# Antibody Fv variants against a Paenibacillus DUF1878 family protein

Target sequence: MIILTESLEEKVQRLELYVSLLRQITLEPEQYRLWDWIIANGLNEKQFNEIKNVLKKYVMSLKQETNIPTFDDISTELIQVLSPNEYIANPRGVFQLLRNAVKMAPYQSLQYYLNHTQE

Starting Fv, numbered sequentially along each chain: VH: QVQLVQSGAEVKKPGSSVKVSCKASGGTLIGYTVHWVRQAPGQGLEWMGEISMFVDFTDYNQRFKGRVTITADESTSTAYMELSSLRSEDTAVYYCARDELLENRNIVAIWGQGTLVTVSS VL: DIVMTQTPLSLSVTPGQPASISCRSSQSLLYFGAYIVLHWYLQKPGQSPQLLIYEASNRASGVPDRFSGSGSGTDFTLKISRVEAEDVGVYYCMQELLGRLTFGQGTKLEIK

Predicted complex (target, then binder):
């Protein structure tokens, strides 16, 4: 239950502190590698949900053995989601996102893209 | 130590449905992948599908697509497998299994006790 | 789909003697030069499967050192240096390439 007497600025400051503490004190960092990367880059809930949807789409696409999407395909979609963060909305940022994602069991097959950047 | 506790044995008629539950005790299913595997009498292990609720992900063995639905309840740390349009060939022990982080890899390691589903006319 | 083939399907062993179980996959299980997605499970009579060997050669916690696994690519072997009565059950290899699991047919080990 949240008490609403706290100002918006005070709430943001408290949440930034909690995020910093959570990032430093992680009991199972390998189970949540992508979450840590999302927090570190300040991504919002909409971006978080869109990333999950794109990753799920490509995991399922890889299981079909034909018409396999390319790194450029997944990169284009993820860059769109990561915008307007110019520091990570580029192929290098996508590579970092995928590197963290593949450490999580549901996304392990995306290793294909880390090995087939087609650059 | 985490244990997976499954719902009890069921006897079903052909054409009906069954829903088996799998609850973590002494741990959680959140942050892990839960698999469903069945074993017909005297036969081997057959993967049915998986759910990773923390990323809203499910996948199914094509052999069961359309008849199997795997769901989970985050608040109770419980996974469910529902198999519809039951046939006598669906008589089997149904297992849930959860992965566990071993070194740097998640490996299916923790199994429920199994749930016998008998389909007879 | 990846086909997993175990041989033999049945094995009768005198206590104290070695046993060897072979598992072959229809395609390589060496995932991007990094790790082997092949695991071994033992299902003792009346019990659930239990993890025995993961990533071809690593013993799970509590597994005696008489169990060893080897192989890479498409051919894998589980060895028991000295079979004991408690080793009775069905042994399964399992692959997880691309997140979908396939088990071998199983090898039933009996004491004779």
């Amino acid at each position: 239950m949240i008490i609403l007497t706290e100002s918006l600025e005070e709430k943001v400051q408290r949440l930034e502190l909690y995020v910093s503490l959570l990032r430093q004190i992680t009991l199972e960092p390998e189970q949540y590698r992508l979450w840590d990367w999302i927090i570190a880059n300040g991504l919002n809930e909409k971006q978080f949900n869109e990333i999950k949807n794109v990753l799920k789409k490509y995991v399922m696409s890889l299981k079909q053995e034909t018409n396999i999407p390319t790194f450029d395909d997944i990169s284009t979609e993820l860059i769109q989601v990561l915008s307007p963060n110019e520091y990570i909305a580029n192929p290098r940022g996508v590579f970092q996102l995928l590197r963290n994602a593949v450490k999580m069991a549901p996304y392990q097959s995306l290793q294909y893209y880390l090995n087939h950047t087609q650059e | 130590q985490v244990q997976l506790v499954q719902s009890g044995a069921e006897v079903k008629k052909p054409g009906s449905s069954v829903k088996v539950s799998c609850k973590a005790s002494g741990g959680t299913l959140i942050g892990y992948t839960v698999h469903w595997v069945r074993q017909a009498p005297g036969q081997g292990l057959e993967w049915m599908g998986e759910i990773s609720m923390f990323v809203d992900f499910t996948d199914y063995n094509q052999r069961f697509k359309g008849r199997v639905t795997i769901t989970a309840d985050e608040s109770t740390s419980t996974a469910y497998m529902e198999l519809s349009s039951l046939r006598s060939e669906d008589t089997a022990v149904y297992y849930c299994a959860r992965d566990e982080l071993l070194e740097n890899r998640n490996i299916v390691a923790i199994w429920g006790q199994g749930t016998l589903v008998t389909v007879s006319s | 789909d990846i086909v997993m083939t175990q041989t033999p399907l049945s094995l009768s062993v005198t206590p104290g003697q070695p046993a060897s179980i072979s598992c072959r996959s229809s395609q390589s299980l060496l995932y991007f030069g990094a790790y082997i997605v092949l695991h071994w499970y033992l299902q003792k009579p009346g019990q659930s499967p239990q993890l025995l060997i993961y990533e071809a050669s690593n013993r799970a916690s509590g597994v005696p050192d008489r169990f060893s696994g080897s192989g890479s690519g498409t051919d894998f072997t589980l060895k028991i240096s000295r079979v004991e009565a408690e080793d009775v059950g069905v042994y399964y290899c399992m692959q997880e390439l691309l997140g979908r699991l396939t088990f071998g047919q199983g090898t039933k080990l009996e004491i004779k």

All structures and all effects of edits were inferred from computational predictions rather than measured.

## 1. Heavy D59E

Heavy D59E, in CDR-H2, was predicted to be neutral, so the starting design remained the current lead. Heavy Asp59 had formed a salt bridge with target Lys63 and rested against target Met60. The longer glutamate kept the salt bridge and gave up the methionine contact at no apparent cost.

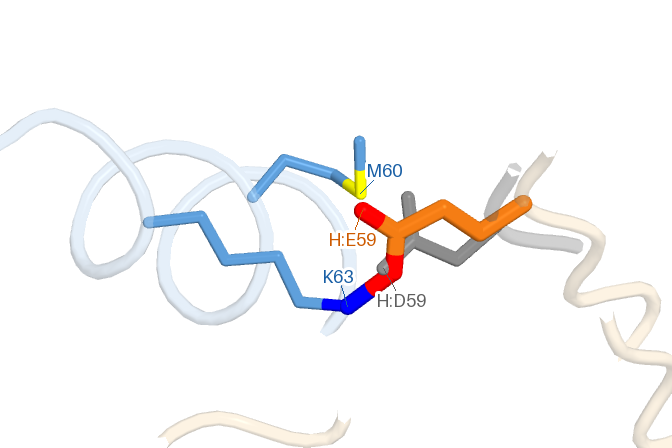
Heavy D59E beside target Met60 and Lys63, with the old side chain in gray, the new one in orange and target residues in blue. Throughout, dashed lines are the polar contacts of just the one model drawn; a bond that most other predictions lack is treated as absent in the text.

## 2. Light F32A

Light F32A, in CDR-L1, was expected to enhance affinity, and this design became the current lead. Light Phe32 had lain across target Gln111, Tyr112, Asn115 and His116. Alanine still touched Gln111, and its backbone formed a hydrogen bond to Asn115. Removing the bulky ring may have let the loop settle more comfortably against this helix.

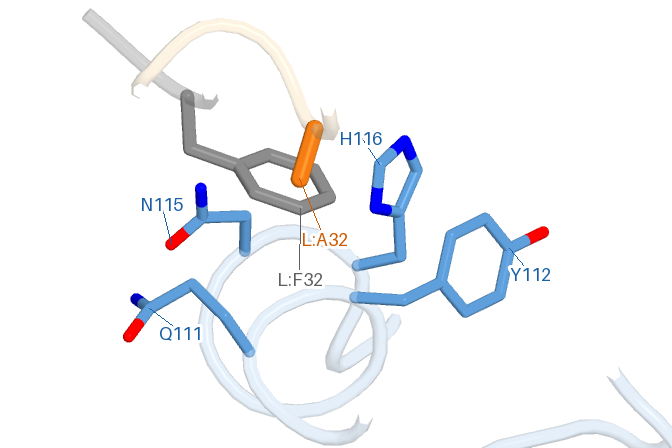
Light F32A with target Gln111, Tyr112, Asn115 and His116.

## 3. Heavy V55D

The design carrying heavy V55D, in CDR-H2, was predicted to bind worse than the current lead and was dropped. Valine had nestled against target Trp35, Pro106 and Tyr107. Aspartate lost those contacts and made only a backbone hydrogen bond to target Lys56. A carboxylate is costly to remove from water, which probably made it a poor match for this largely nonpolar patch.

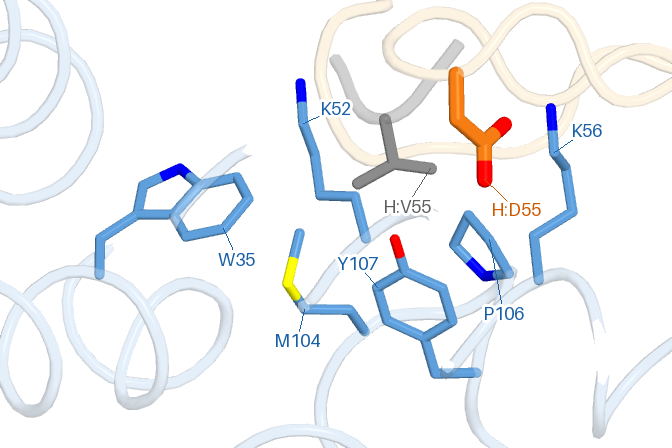
Heavy V55D among target Trp35, Lys56, Pro106 and Tyr107.

## 4. Light G99K

Light G99K, in CDR-L3, was predicted to be harmless but brought no gain and was not kept. Glycine had only grazed target Lys63, and lysine merely brushed that residue and target Ala105 and Gln108. The position seemed too peripheral for the added length and charge to matter.

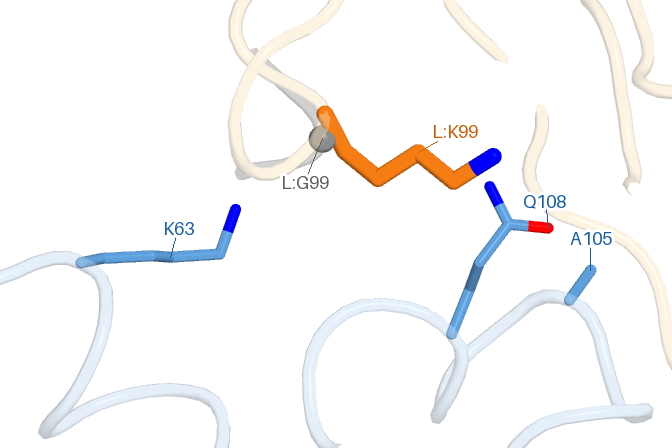
Light G99K near target Lys63, Ala105 and Gln108.

## 5. Heavy N106L

In CDR-H3, heavy N106L was predicted to be deleterious, and the current lead stood. Asparagine had hydrogen-bonded to target Gln31, touched target Ala105 and bonded through its backbone to target Gln108. Leucine preserved the Ala105 and Gln108 interactions and reached target Met104, but could only lean against Gln31. The extra nonpolar contact apparently did not compensate for losing a side chain able to form hydrogen bonds.

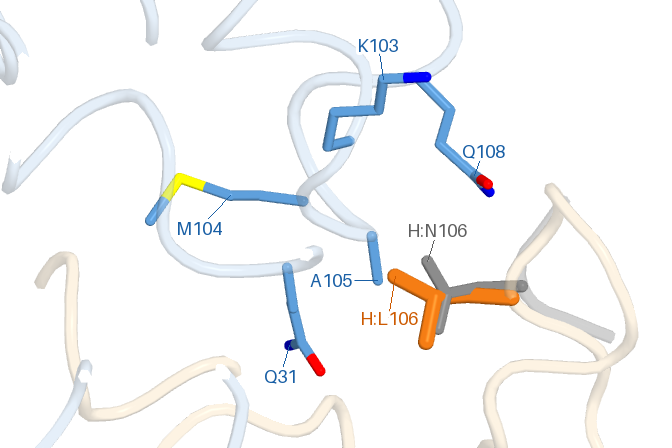
Heavy N106L with target Gln31, Met104, Ala105 and Gln108.

## 6. Heavy N106T

Heavy N106T was predicted to be tolerated, without displacing the current lead. Threonine lost asparagine's contacts with target Gln31 and Ala105, but its hydroxyl hydrogen-bonded to target Gln108, as did neighboring heavy Arg105. Set beside the leucine design, this suggested that the bond to Gln31 was replaceable if the side chain found another polar partner.

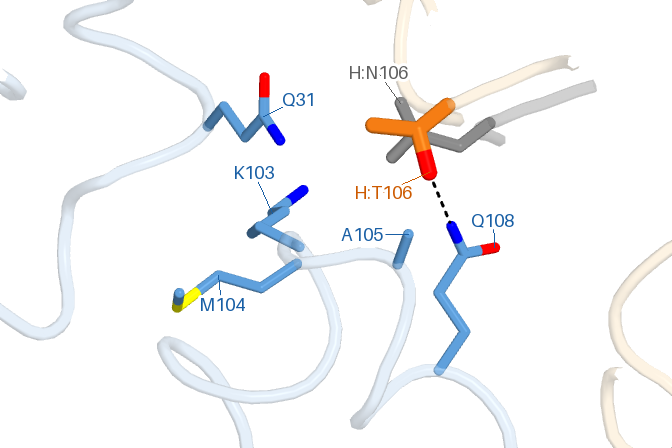
Heavy N106T with target Gln31, Ala105 and Gln108.

## 7. Heavy F54W

Heavy F54W, in CDR-H2, was expected to leave affinity about unchanged and was not carried forward. Both rings contacted target Met104 and Pro106, while tryptophan exchanged target Tyr32 for target Trp35. Elsewhere, heavy Asn106 lost its hydrogen bonds to target Gln31 and Gln108. The site appeared to accommodate a larger aromatic group, though with no net benefit.

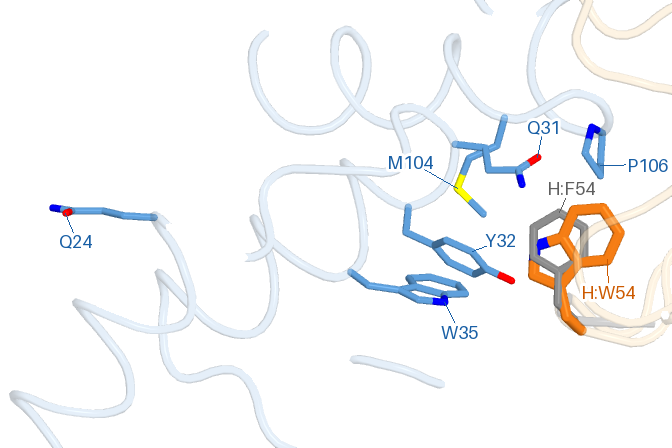
Heavy F54W among target Tyr32, Trp35, Met104 and Pro106.

## 8. Heavy G31E

The prediction for heavy G31E, in CDR-H1, was neutral, so glycine stayed. Glutamate retained the backbone hydrogen bond to target Tyr32, added a salt bridge to target Arg23 and touched target Gln24. Meanwhile, heavy Phe54 lost contact with target Pro106, and heavy Leu101 with target Glu30. Those losses may have offset the gains, and salt bridges exposed to water often contribute little.

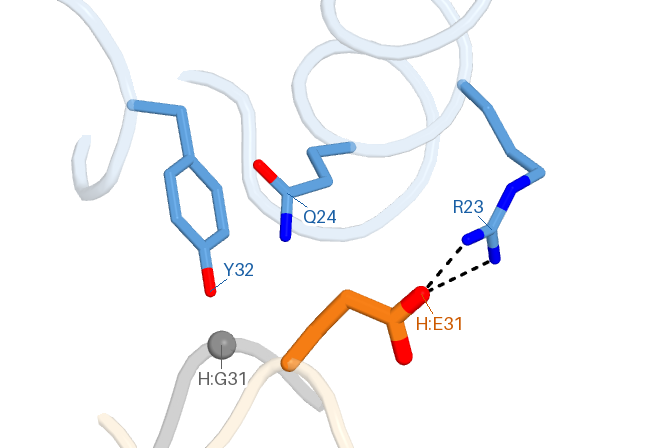
Heavy G31E beside target Arg23, Gln24 and Tyr32.

## 9. Heavy Y32H

Heavy Y32H, in CDR-H1, was predicted to be beneficial and joined light F32A in the current lead. Tyrosine had hydrogen-bonded to target Glu28 and pressed against both it and target Gln31. The smaller histidine kept only the hydrogen bond.

The local contacts did not explain the gain. However, heavy Phe54 shifted from target Tyr32 and Met104 toward target Leu21, Trp35 and Phe48, and seating its ring among these hydrophobic residues may have been responsible.

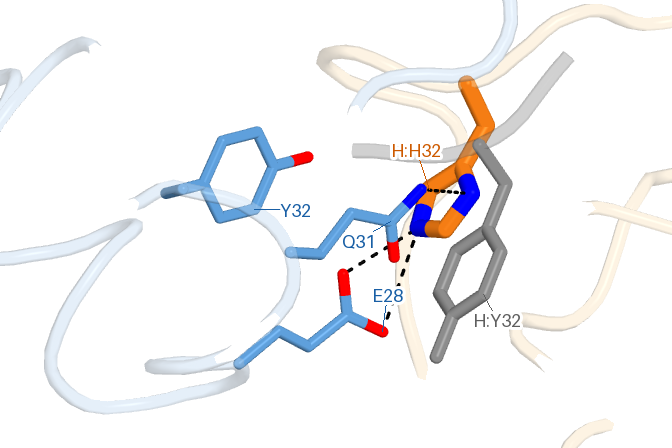
Heavy Y32H with target Glu28, Gln31 and Tyr32.

## 10. Heavy N106M

Heavy N106M was predicted to be severely damaging and was discarded. In the current lead, the asparagine side chain hydrogen-bonded to target Gln31 and Gln108 and to the backbone of target Lys103. Methionine lost that network, although it touched target Gln31 and Ala105 and kept its own backbone bond to Gln108. As with leucine, a nonpolar side chain seemed ill suited here. The penalty may have been larger because asparagine now had more bonds to lose.

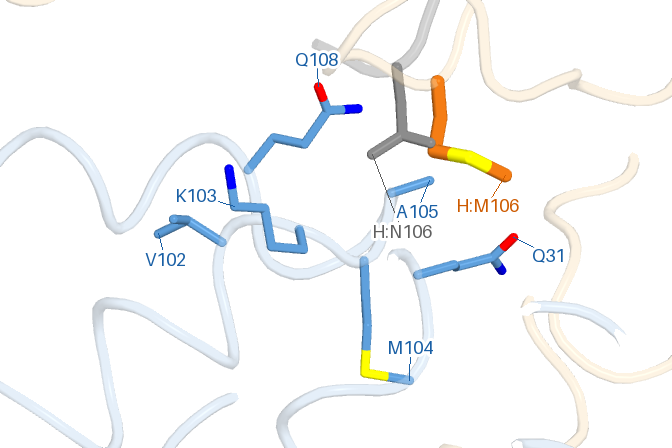
Heavy N106M with target Gln31, Lys103, Ala105 and Gln108.

## 11. Heavy D59F

With heavy D59F, the design was predicted to bind about as well as the current lead, which was retained. Phenylalanine gave up the salt bridge to target Lys63 and lay against that lysine and target Met60. Light Arg100 also lost its contact with Lys63, possibly easing repulsion between their positive charges. Since aspartate, glutamate and phenylalanine all served, a negative charge appeared optional here.

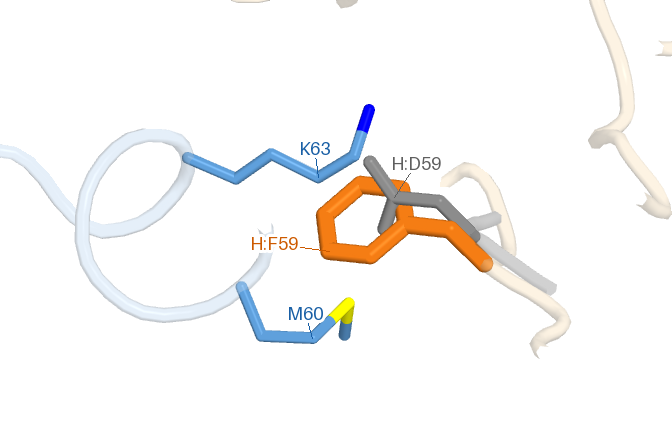
Heavy D59F beside target Met60 and Lys63.

## 12. Heavy S52T

Heavy S52T, in CDR-H2, was predicted to be advantageous and was added to the current lead. Serine and threonine both sat against target Pro106, so the direct partner did not change. Nearby, heavy Phe54 gained contact with target Ser20, and heavy Val55 traded target Pro106 for target Lys52, while heavy Glu50 lost a salt bridge to target Lys63. Threonine's extra methyl group may have improved the loop's fit, but the contacts did not establish a cause.

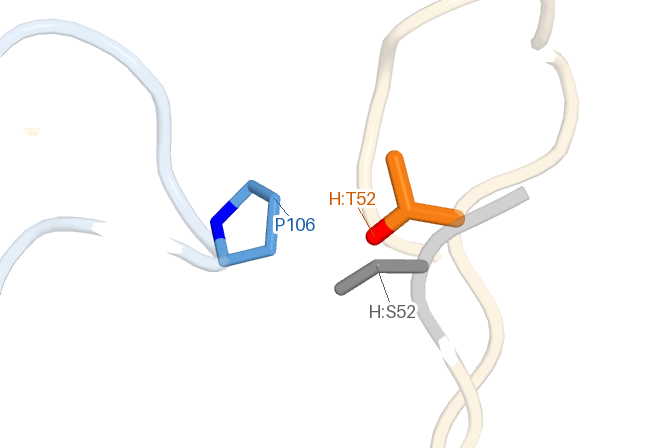
Heavy S52T next to target Pro106.

## 13. Heavy D99L

Heavy D99L, in CDR-H3, was predicted to be tolerated but was not adopted. Leucine kept aspartate's contact with target Ala105 and lost its hydrogen bond to target Gln31. Heavy Asn106 also lost its side-chain bonds to target Gln31 and Gln108. The contacts left it unclear why this cost so little, a caution against treating any one modeled hydrogen bond as essential.

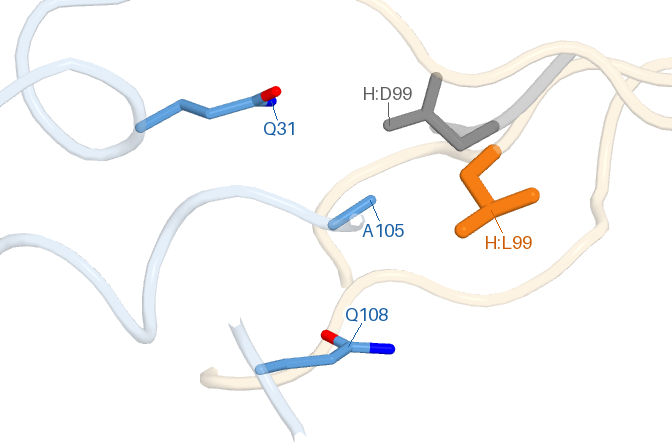
Heavy D99L with target Gln31, Ala105 and Gln108.

## 14. Heavy T33A

Little change in affinity was expected from heavy T33A, in CDR-H1, and the current lead kept threonine. That side chain had only skimmed target Ala105 and Pro106, and alanine remained in marginal contact with Ala105. This fitted a minor role for the position, even though heavy Asp99 and light Tyr35 lost hydrogen bonds to the target.

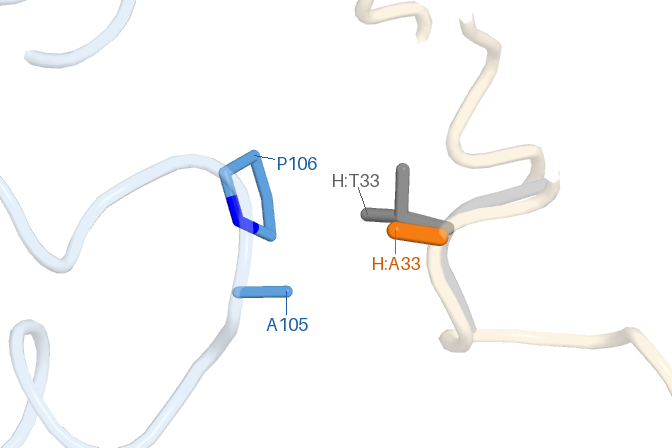
Heavy T33A near target Ala105 and Pro106.

## 15. Heavy F57L

Heavy F57L, in CDR-H2, was expected to reduce affinity and was rejected. Phenylalanine had spanned target Lys56, Val59, Met60 and Pro106, whereas leucine reached only Val59. Adjacent heavy Asp56 also lost its salt bridge to target Lys52. Hydrophobicity alone seemed insufficient, probably because covering this surface took the breadth of a ring.

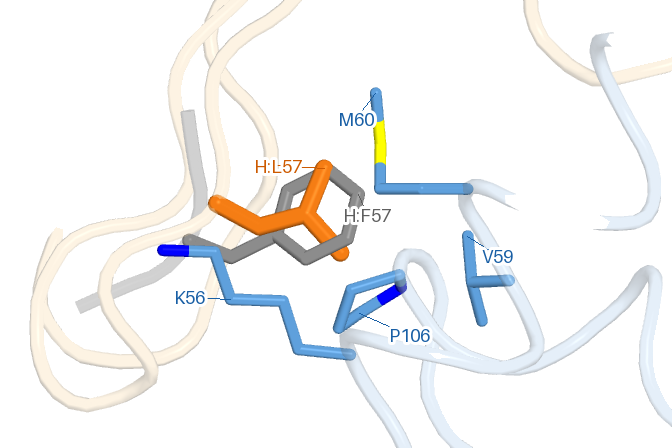
Heavy F57L among target Lys56, Val59, Met60 and Pro106.

## Final design

Design 12, combining light F32A with heavy Y32H+S52T, ranked highest and was predicted to bind far better than the starting Fv. Its interface was modeled with confidence.

Final sequence: VH: QVQLVQSGAEVKKPGSSVKVSCKASGGTLIGHTVHWVRQAPGQGLEWMGEITMFVDFTDYNQRFKGRVTITADESTSTAYMELSSLRSEDTAVYYCARDELLENRNIVAIWGQGTLVTVSS VL: DIVMTQTPLSLSVTPGQPASISCRSSQSLLYAGAYIVLHWYLQKPGQSPQLLIYEASNRASGVPDRFSGSGSGTDFTLKISRVEAEDVGVYYCMQELLGRLTFGQGTKLEIK

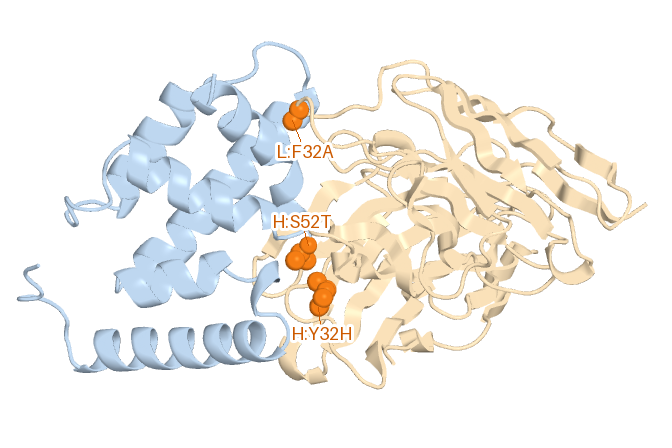
The final complex, with the target in pale blue, the binder in pale orange and side chains that differ from the start as orange spheres.

## What the predictions favored

The predictions favored a hydrophobic CDR-H2 surface. Heavy Phe54 sat among target Leu21, Trp35 and Phe48, heavy Val55 met target Trp35 and Lys52, and heavy Phe57 bridged target Val59, Met60 and Pro106. Tryptophan was tolerated at heavy 54 in an earlier lead, and threonine was preferred to serine at heavy 52.

In CDR-H3, heavy 106 was best served by a compact polar side chain near target Gln31 and Gln108, either asparagine or, where tested, threonine. Smaller residues were preferred at heavy 32, where histidine kept the hydrogen bond to target Glu28, and at light 32, where alanine lay beside target Gln111 and Asn115. Heavy 31, 33, 59 and 99 and light 99 accepted the replacements tried without gain.

The predictions argued against aspartate at heavy 55, against trading the ring at heavy 57 for leucine, and against nonpolar replacements at heavy 106, methionine most of all.